The target is a periplasmic heavy metal sensor from Piscinibacter gummiphilus.

Target sequence: MALAVGLATGCSAWRHTPEQKMAHELQALQQAVPQHVTDPARAARLSEAIRGLDTDLTEFRREFTTMREDLRAANARPDVTRPELEQLIDGYDTRRKALRTRVLARHAEMIAATTADEWAALAKHERKALSAAME

Starting nanobody, numbered sequentially: QVQLQESGGGLVQAGGSLRLSCAASGSTFSILLMGWYRQAPGKEREFVAGILSNGITLYADSVKGRFTISRDNDTVYLQMNSLKPEDTAVYYCAADVESPAGGGVGYMYWGQGTQVTVSS

Modelled complex:
Amino acid sequence: MALAVGLATGCSAWRHTPEQKMAHELQALQQAVPQHVTDPARAARLSEAIRGLDTDLTEFRREFTTMREDLRAANARPDVTRPELEQLIDGYDTRRKALRTRVLARHAEMIAATTADEWAALAKHERKALSAAME
Amino acid sequence: QVQLQESGGGLVQAGGSLRLSCAASGSTFSILLMGWYRQAPGKEREFVAGILSNGITLYADSVKGRFTISRDNDTVYLQMNSLKPEDTAVYYCAADVESPAGGGVGYMYWGQGTQVTVSS
């Protein structure tokens, strides 16, 4: 059965992977919006910023995983050179910095859409999602 | 730990201007965003303006076009023009500081607040 196969391969991973933990906290953040932010226009702005953050962090995780795979493959080659490794690392660093700028902008959008008390109640979910993204 | 020192509040007539300043100090820290909130009597403390570490600014809709935030190193300024009685509030400097462990957003730190009163 397709369900049984999915459970056998992913049960432990989906509960504990950085991607799954990240997604859980972003979902919790989205679900908490109507519980804390009563103004419909501000709630809509906040939910849109959270969706953008979700997209940005998902891209970051994919690029981080790709970088690790690329470095492992390059380093396993007996003919790899230092300039070759440095170029690979520099390329990922440039993309990571650009992604970090987008994430910071999303963070600021969420702060701007909330009162201090509203954000204090929500901020833990963002912190946990960002922490998971860096695992 | 970050310490925030505000200055520049006071009493001003409607239509007038004030300039608030906030200096951040303390041991090792990395500030991701500095900005201003305000709290009028009986109201929630609301976001006013902020400036990110990369220079991007953001403003509440109620102050766009009238207030300008700027930054010089670890000091942030809020130029408030065309002041209205509804701008009357305690203004708080806020700093969003990266966690000492690194790798993520940190925690919000607050100044003691400075009173702005706009009379009719």

All structures and binding outcomes here are computed predictions, untested by experiment.

The binder's Leu58 (CDR2) rests on target Ala108, and its Tyr107 (CDR3) on target Arg127. With Leu58 to Trp and Tyr107 to Glu, is the binder predicted to become less sticky?

Yes, much less sticky, and no reliable pose emerges. Tryptophan may crowd the helix at Ala108, though either substitution could be responsible.

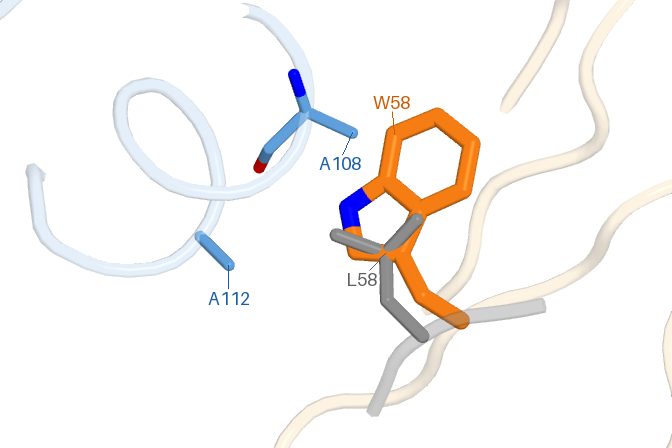
Leu58 to Trp near target Ala108 and Ala112, with the old side chain gray, the new one orange and target residues blue. These views use one predicted model apiece and draw its polar contacts as dashes; only those that persist from model to model count as bonds in the text.

In CDR3, Gly106 grazes target Arg127, while Tyr107 lies against it. Do Gly106 to Ile and Tyr107 to Asn strengthen, weaken or preserve predicted binding?

They weaken it greatly, leaving the pose uncertain. Branched isoleucine might restrict the loop's shape, but no contacts are available to support this.

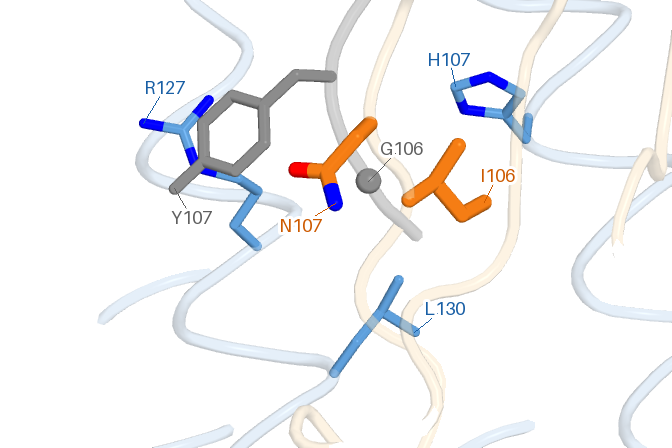
Gly106 to Ile and Tyr107 to Asn, with target His107, Arg127 and Leu130.

In CDR2, Leu52 packs against target Leu104 and Ala108, and Asn54 brushes Thr101 and Leu104. How would you describe the predicted impact of Leu52 to Ile with Asn54 to Phe?

Negative, most likely. Ile52 keeps only Leu104, Phe54 meets Thr101, and binder Leu58 gains target Glu109. These additions may not repay the lost Ala108 contact.

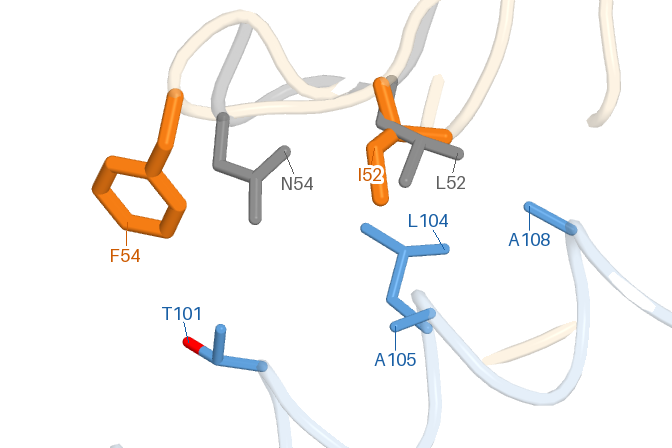
Leu52 to Ile and Asn54 to Phe, with target Thr101, Leu104, Ala105 and Ala108.

Gly103 in CDR3 skims target Leu130 and Met134. Is Gly103 to Leu, paired with Leu52 to Ile at the Leu104 and Ala108 contact, expected to increase affinity?

No, a decrease is expected. Leu103 reaches Met134, but Ile52 again loses Ala108 and binder Val105 leaves target Leu130, suggesting that the added bulk shifts CDR3.

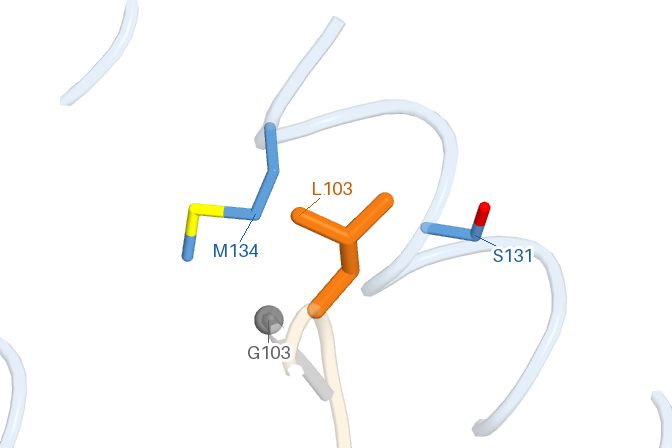
Gly103 to Leu, with target Ser131 and Met134.

Are Leu52 to Trp and Asn54 to Phe, both at CDR2 positions touching target Leu104, a predicted upgrade over the parent, the best design so far?

No, a large downgrade. Trp52 covers target Leu104, Ala105 and Ala108, while Phe54 only grazes Thr101 and Leu104. The contacts do not explain the loss.

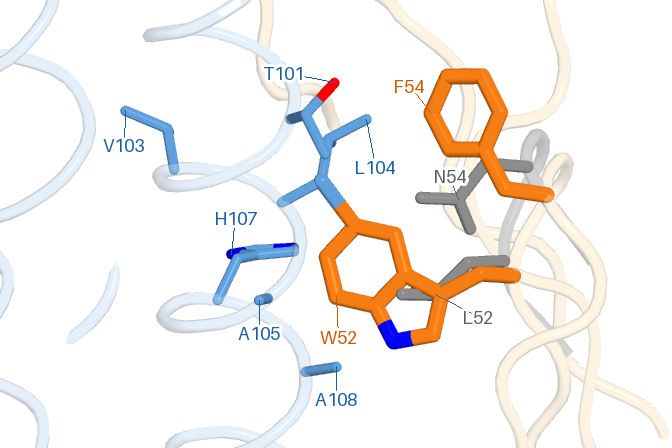
Leu52 to Trp and Asn54 to Phe, with target Thr101, Val103, Leu104, Ala105, His107 and Ala108.

Ile56 in CDR2 has no lasting target contact, unlike Leu52 on Leu104 and Ala108. With Leu52 to Ile and Ile56 to Arg, does the modelled binder become less sticky?

No, it becomes stickier, and this variant is the new parent. Ile52 keeps only Leu104, but Arg56 forms a salt bridge with target Glu109. Binder Leu58 also reaches Glu109, and framework Asp61 pairs with target Arg45. Since Ile52 also appeared in two losing variants, the new charge pairs are a plausible explanation, though Arg56 is never tried alone.

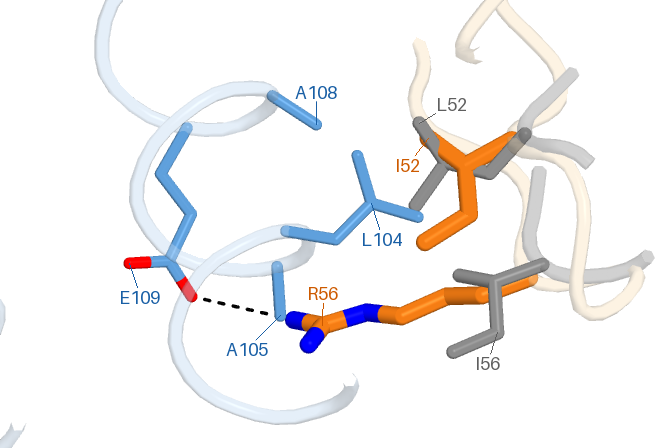
Leu52 to Ile and Ile56 to Arg, with target Leu104, Ala105, Ala108 and Glu109.

In CDR1, Leu32 sits on target Leu104 and Leu33 on Ala108. What is your best estimate of binding after Leu32 to Phe and Leu33 to Arg?

It weakens, by this estimate. The binder adopts a different pose, with Phe32 on target Leu71 and Ile89 and Arg33 finding no steady partner. A charge may be poorly suited to the nonpolar spot at Ala108.

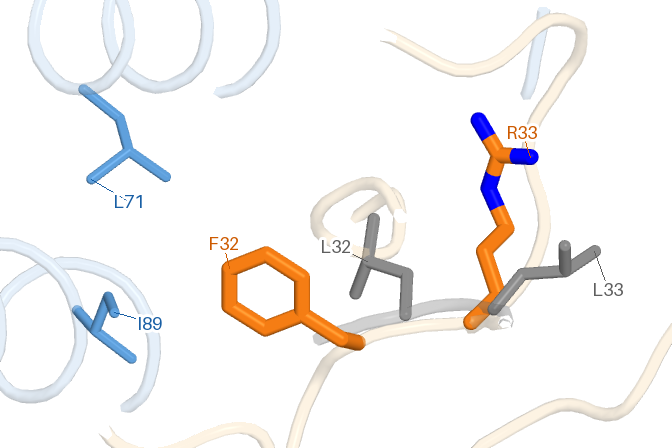
Leu32 to Phe and Leu33 to Arg, with target Leu71 and Ile89 and the old binder laid onto the new pose.

Binder Leu32 contacts target Leu104, and Glu98 in CDR3 forms a salt bridge with target Arg100. What impact on binding is predicted for Leu32 to Gln with Glu98 to Asp?

Negligible, most likely, so the parent stays. Gln32 still lies on Leu104, and the shorter Asp98 still reaches Arg100, apparently preserving both roles.

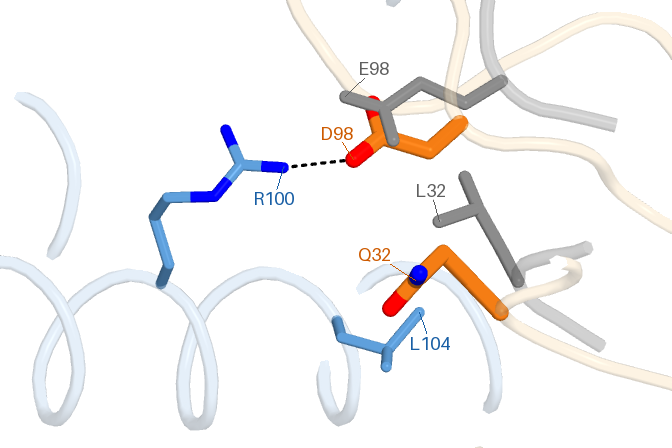
Leu32 to Gln and Glu98 to Asp, with target Arg100 and Leu104.

Binder Gly103 only brushes target Met134. Is Gly103 to Ser, together with Leu32 to Phe over target Leu104, expected to increase affinity?

No, a large decrease is expected, with no dependable pose. The loop may need glycine's backbone freedom at 103, but the two effects cannot be separated.

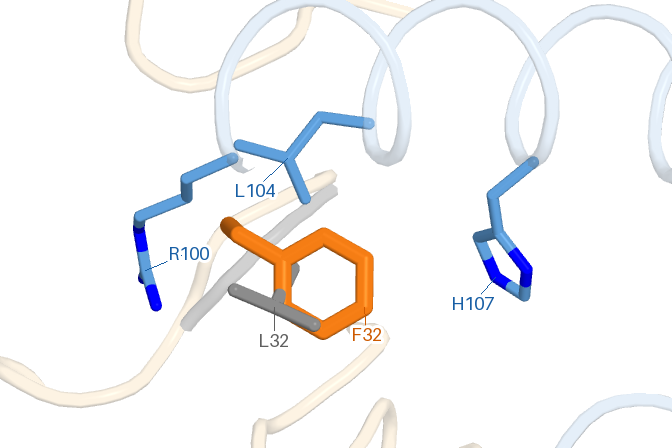
Leu32 to Phe, with target Arg100, Leu104 and His107.

In CDR3, Gly104 has no steady contact and Tyr107 leans on target Arg127. Are Gly104 to Phe and Tyr107 to Arg a predicted upgrade?

No, a downgrade. Phe104 nestles among target Leu57, Phe60, Arg100, Val103, Leu130, Ala133 and Met134. Binder Ile52 gains target Ala105, and Gly103 makes a backbone hydrogen bond to Arg100. However, binder Arg107 finds no partner and Asp96 stops packing against target His107. Repulsion from Arg127 or loop strain may outweigh the added burial.

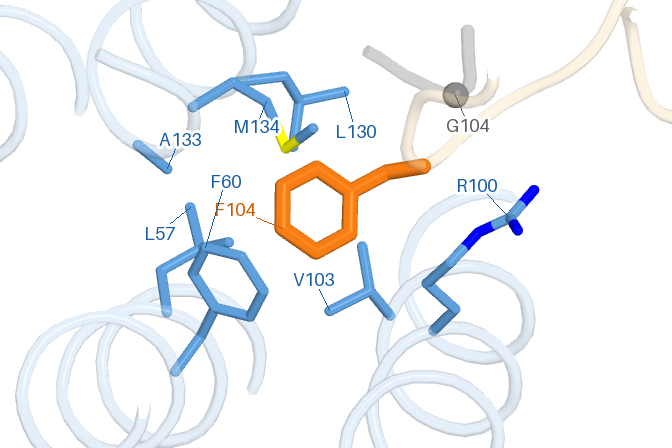
Gly104 to Phe, with target Leu57, Phe60, Arg100, Val103, Leu130, Ala133 and Met134.

Val105 in CDR3 lies against target His107 and Leu130, and Leu32 against Leu104. With Leu32 to Tyr and Val105 to Arg, is the binder predicted to become less sticky?

Yes, far less sticky, and it has no convincing pose. A long, positive side chain may fit badly so near target Arg127, although Tyr32 could also contribute.

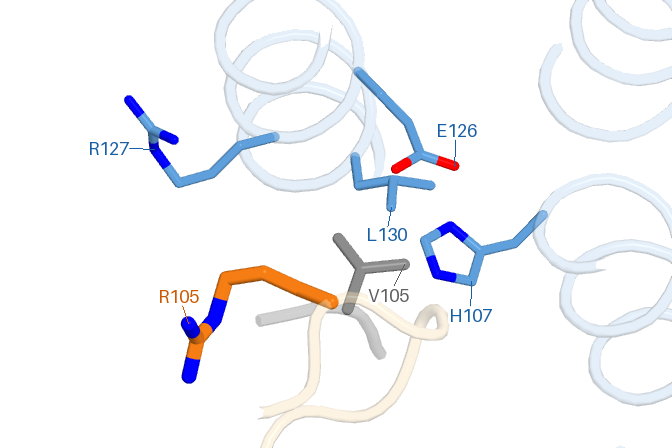
Val105 to Arg, with target His107, Glu126, Arg127 and Leu130.

Binder Leu58 covers target Ala108, Glu109 and Ala112, while Glu98 pairs with Arg100. Do Leu58 to Gly and Glu98 to Pro strengthen, weaken or preserve predicted binding?

They weaken it sharply, and the pose becomes unreliable. Glycine removes a hydrophobic side chain, and proline removes a charge while constraining the backbone, so two anchors probably go at once.

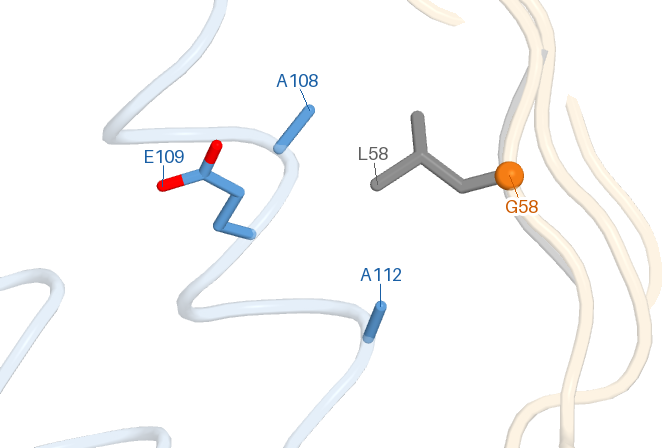
Leu58 to Gly, laid onto the earlier design's pose, with target Ala108, Glu109 and Ala112.

How would you describe the predicted impact of Leu32 to Phe, over target Leu104, with Gly103 to Glu, at the edge of target Met134?

Strongly negative, most likely. Phe32 touches Leu104 and His107, but Glu103 merely skims Leu130, Ser131 and Met134. Binder Leu58 loses target Glu109 and Ala112, and Asp61 loses target Arg45. An unpaired charge beside nonpolar residues may unsettle the fit.

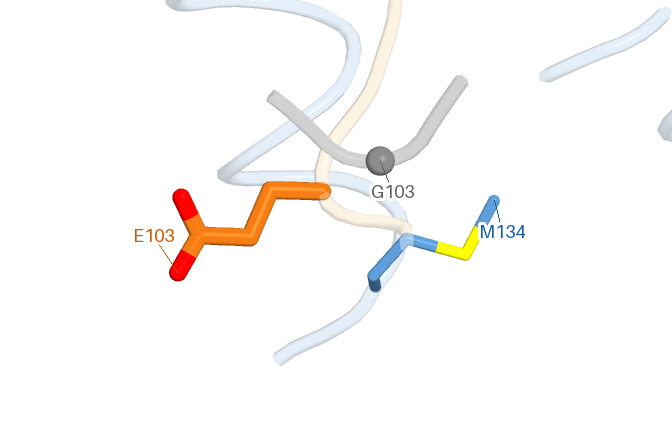
Gly103 to Glu, with target Met134.

Binder Val105 packs against target His107 and Leu130, and Tyr107 against Arg127. Are Val105 to Gly and Tyr107 to Gln expected to increase affinity?

Yes, an increase is expected, and both carry forward. Gly105 only grazes target His107, Glu126 and Leu130, Gln107 has no steady contact, and binder Asp96 gains target Ile111. The contacts hardly explain the gain, though a slimmer loop may settle more easily.

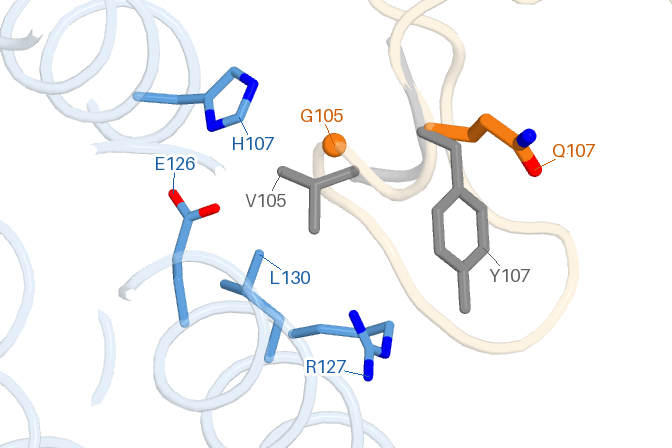
Val105 to Gly and Tyr107 to Gln, with target His107, Glu126, Arg127 and Leu130.

Binder Leu32 rests on target Leu104, and Gly106 brushes Arg127. Are Leu32 to Phe and Gly106 to Phe a predicted upgrade over the parent?

Yes, an upgrade, and both are kept. Both rings pack against target Leu104 and His107, and Phe32 also reaches Ala108, although binder Leu33 loses Ala108 and Asp96 loses Ile111. Phe32 featured in three losing variants, so any benefit probably depends on its partners, perhaps Phe106 and the slimmer loop.

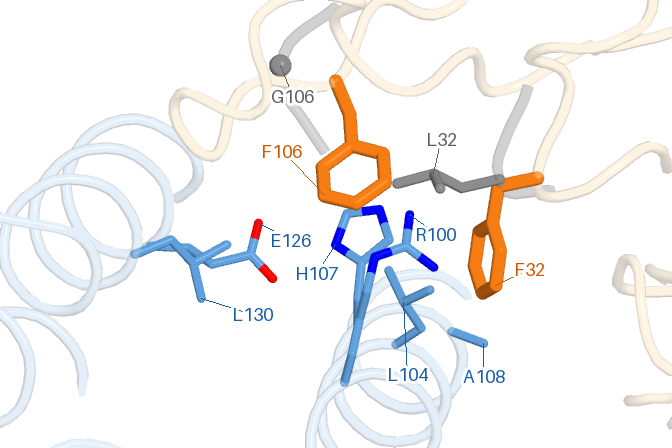
Leu32 to Phe and Gly106 to Phe, with target Arg100, Leu104, His107, Ala108, Glu126 and Leu130.

This variant is the best overall, predicted to bind far better than the start. It carries Phe32, Ile52, Arg56, Gly105, Phe106 and Gln107.

Final sequence: QVQLQESGGGLVQAGGSLRLSCAASGSTFSIFLMGWYRQAPGKEREFVAGIISNGRTLYADSVKGRFTISRDNDTVYLQMNSLKPEDTAVYYCAADVESPAGGGGFQMYWGQGTQVTVSS

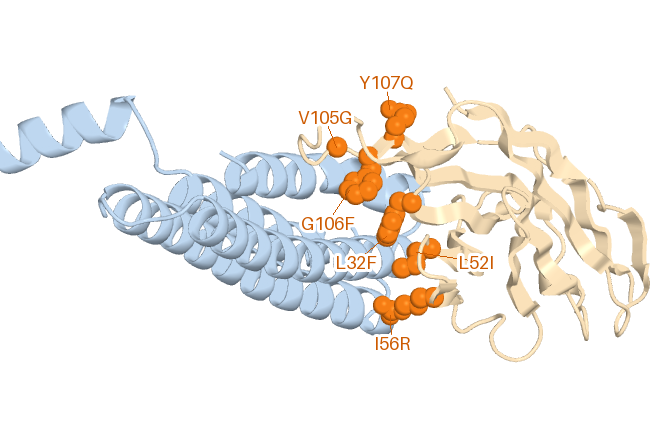
The final complex, with the target pale blue, the binder pale orange and side chains that differ from the start as orange spheres.

What does this target want from a binder?

The predictions favor hydrophobic cover along the target helix from Leu104 to Ala112, supplied by aromatic rings at binder positions 32 and 106, leucine at 58 and framework Phe47. Around this they favor matched polar partners: binder Arg56 for Glu109, Asp61 for target Arg45, an acid at 98 for Arg100, and Asp96 hydrogen bonding to His107. The framework contacts, never varied, persist: Tyr37, Arg45 and Trp110 meet target Ala116, and Glu44 hydrogen bonds to Thr115.

The predictions also favor a CDR3 with glycines at 103 to 105. With the caution that every substitution came in a pair, they disfavor charges at 33, 103, 105 and 107, tryptophan at 52 or 58, and stripping the anchors at 58 and 98. Extra contact alone does not ensure better predicted binding.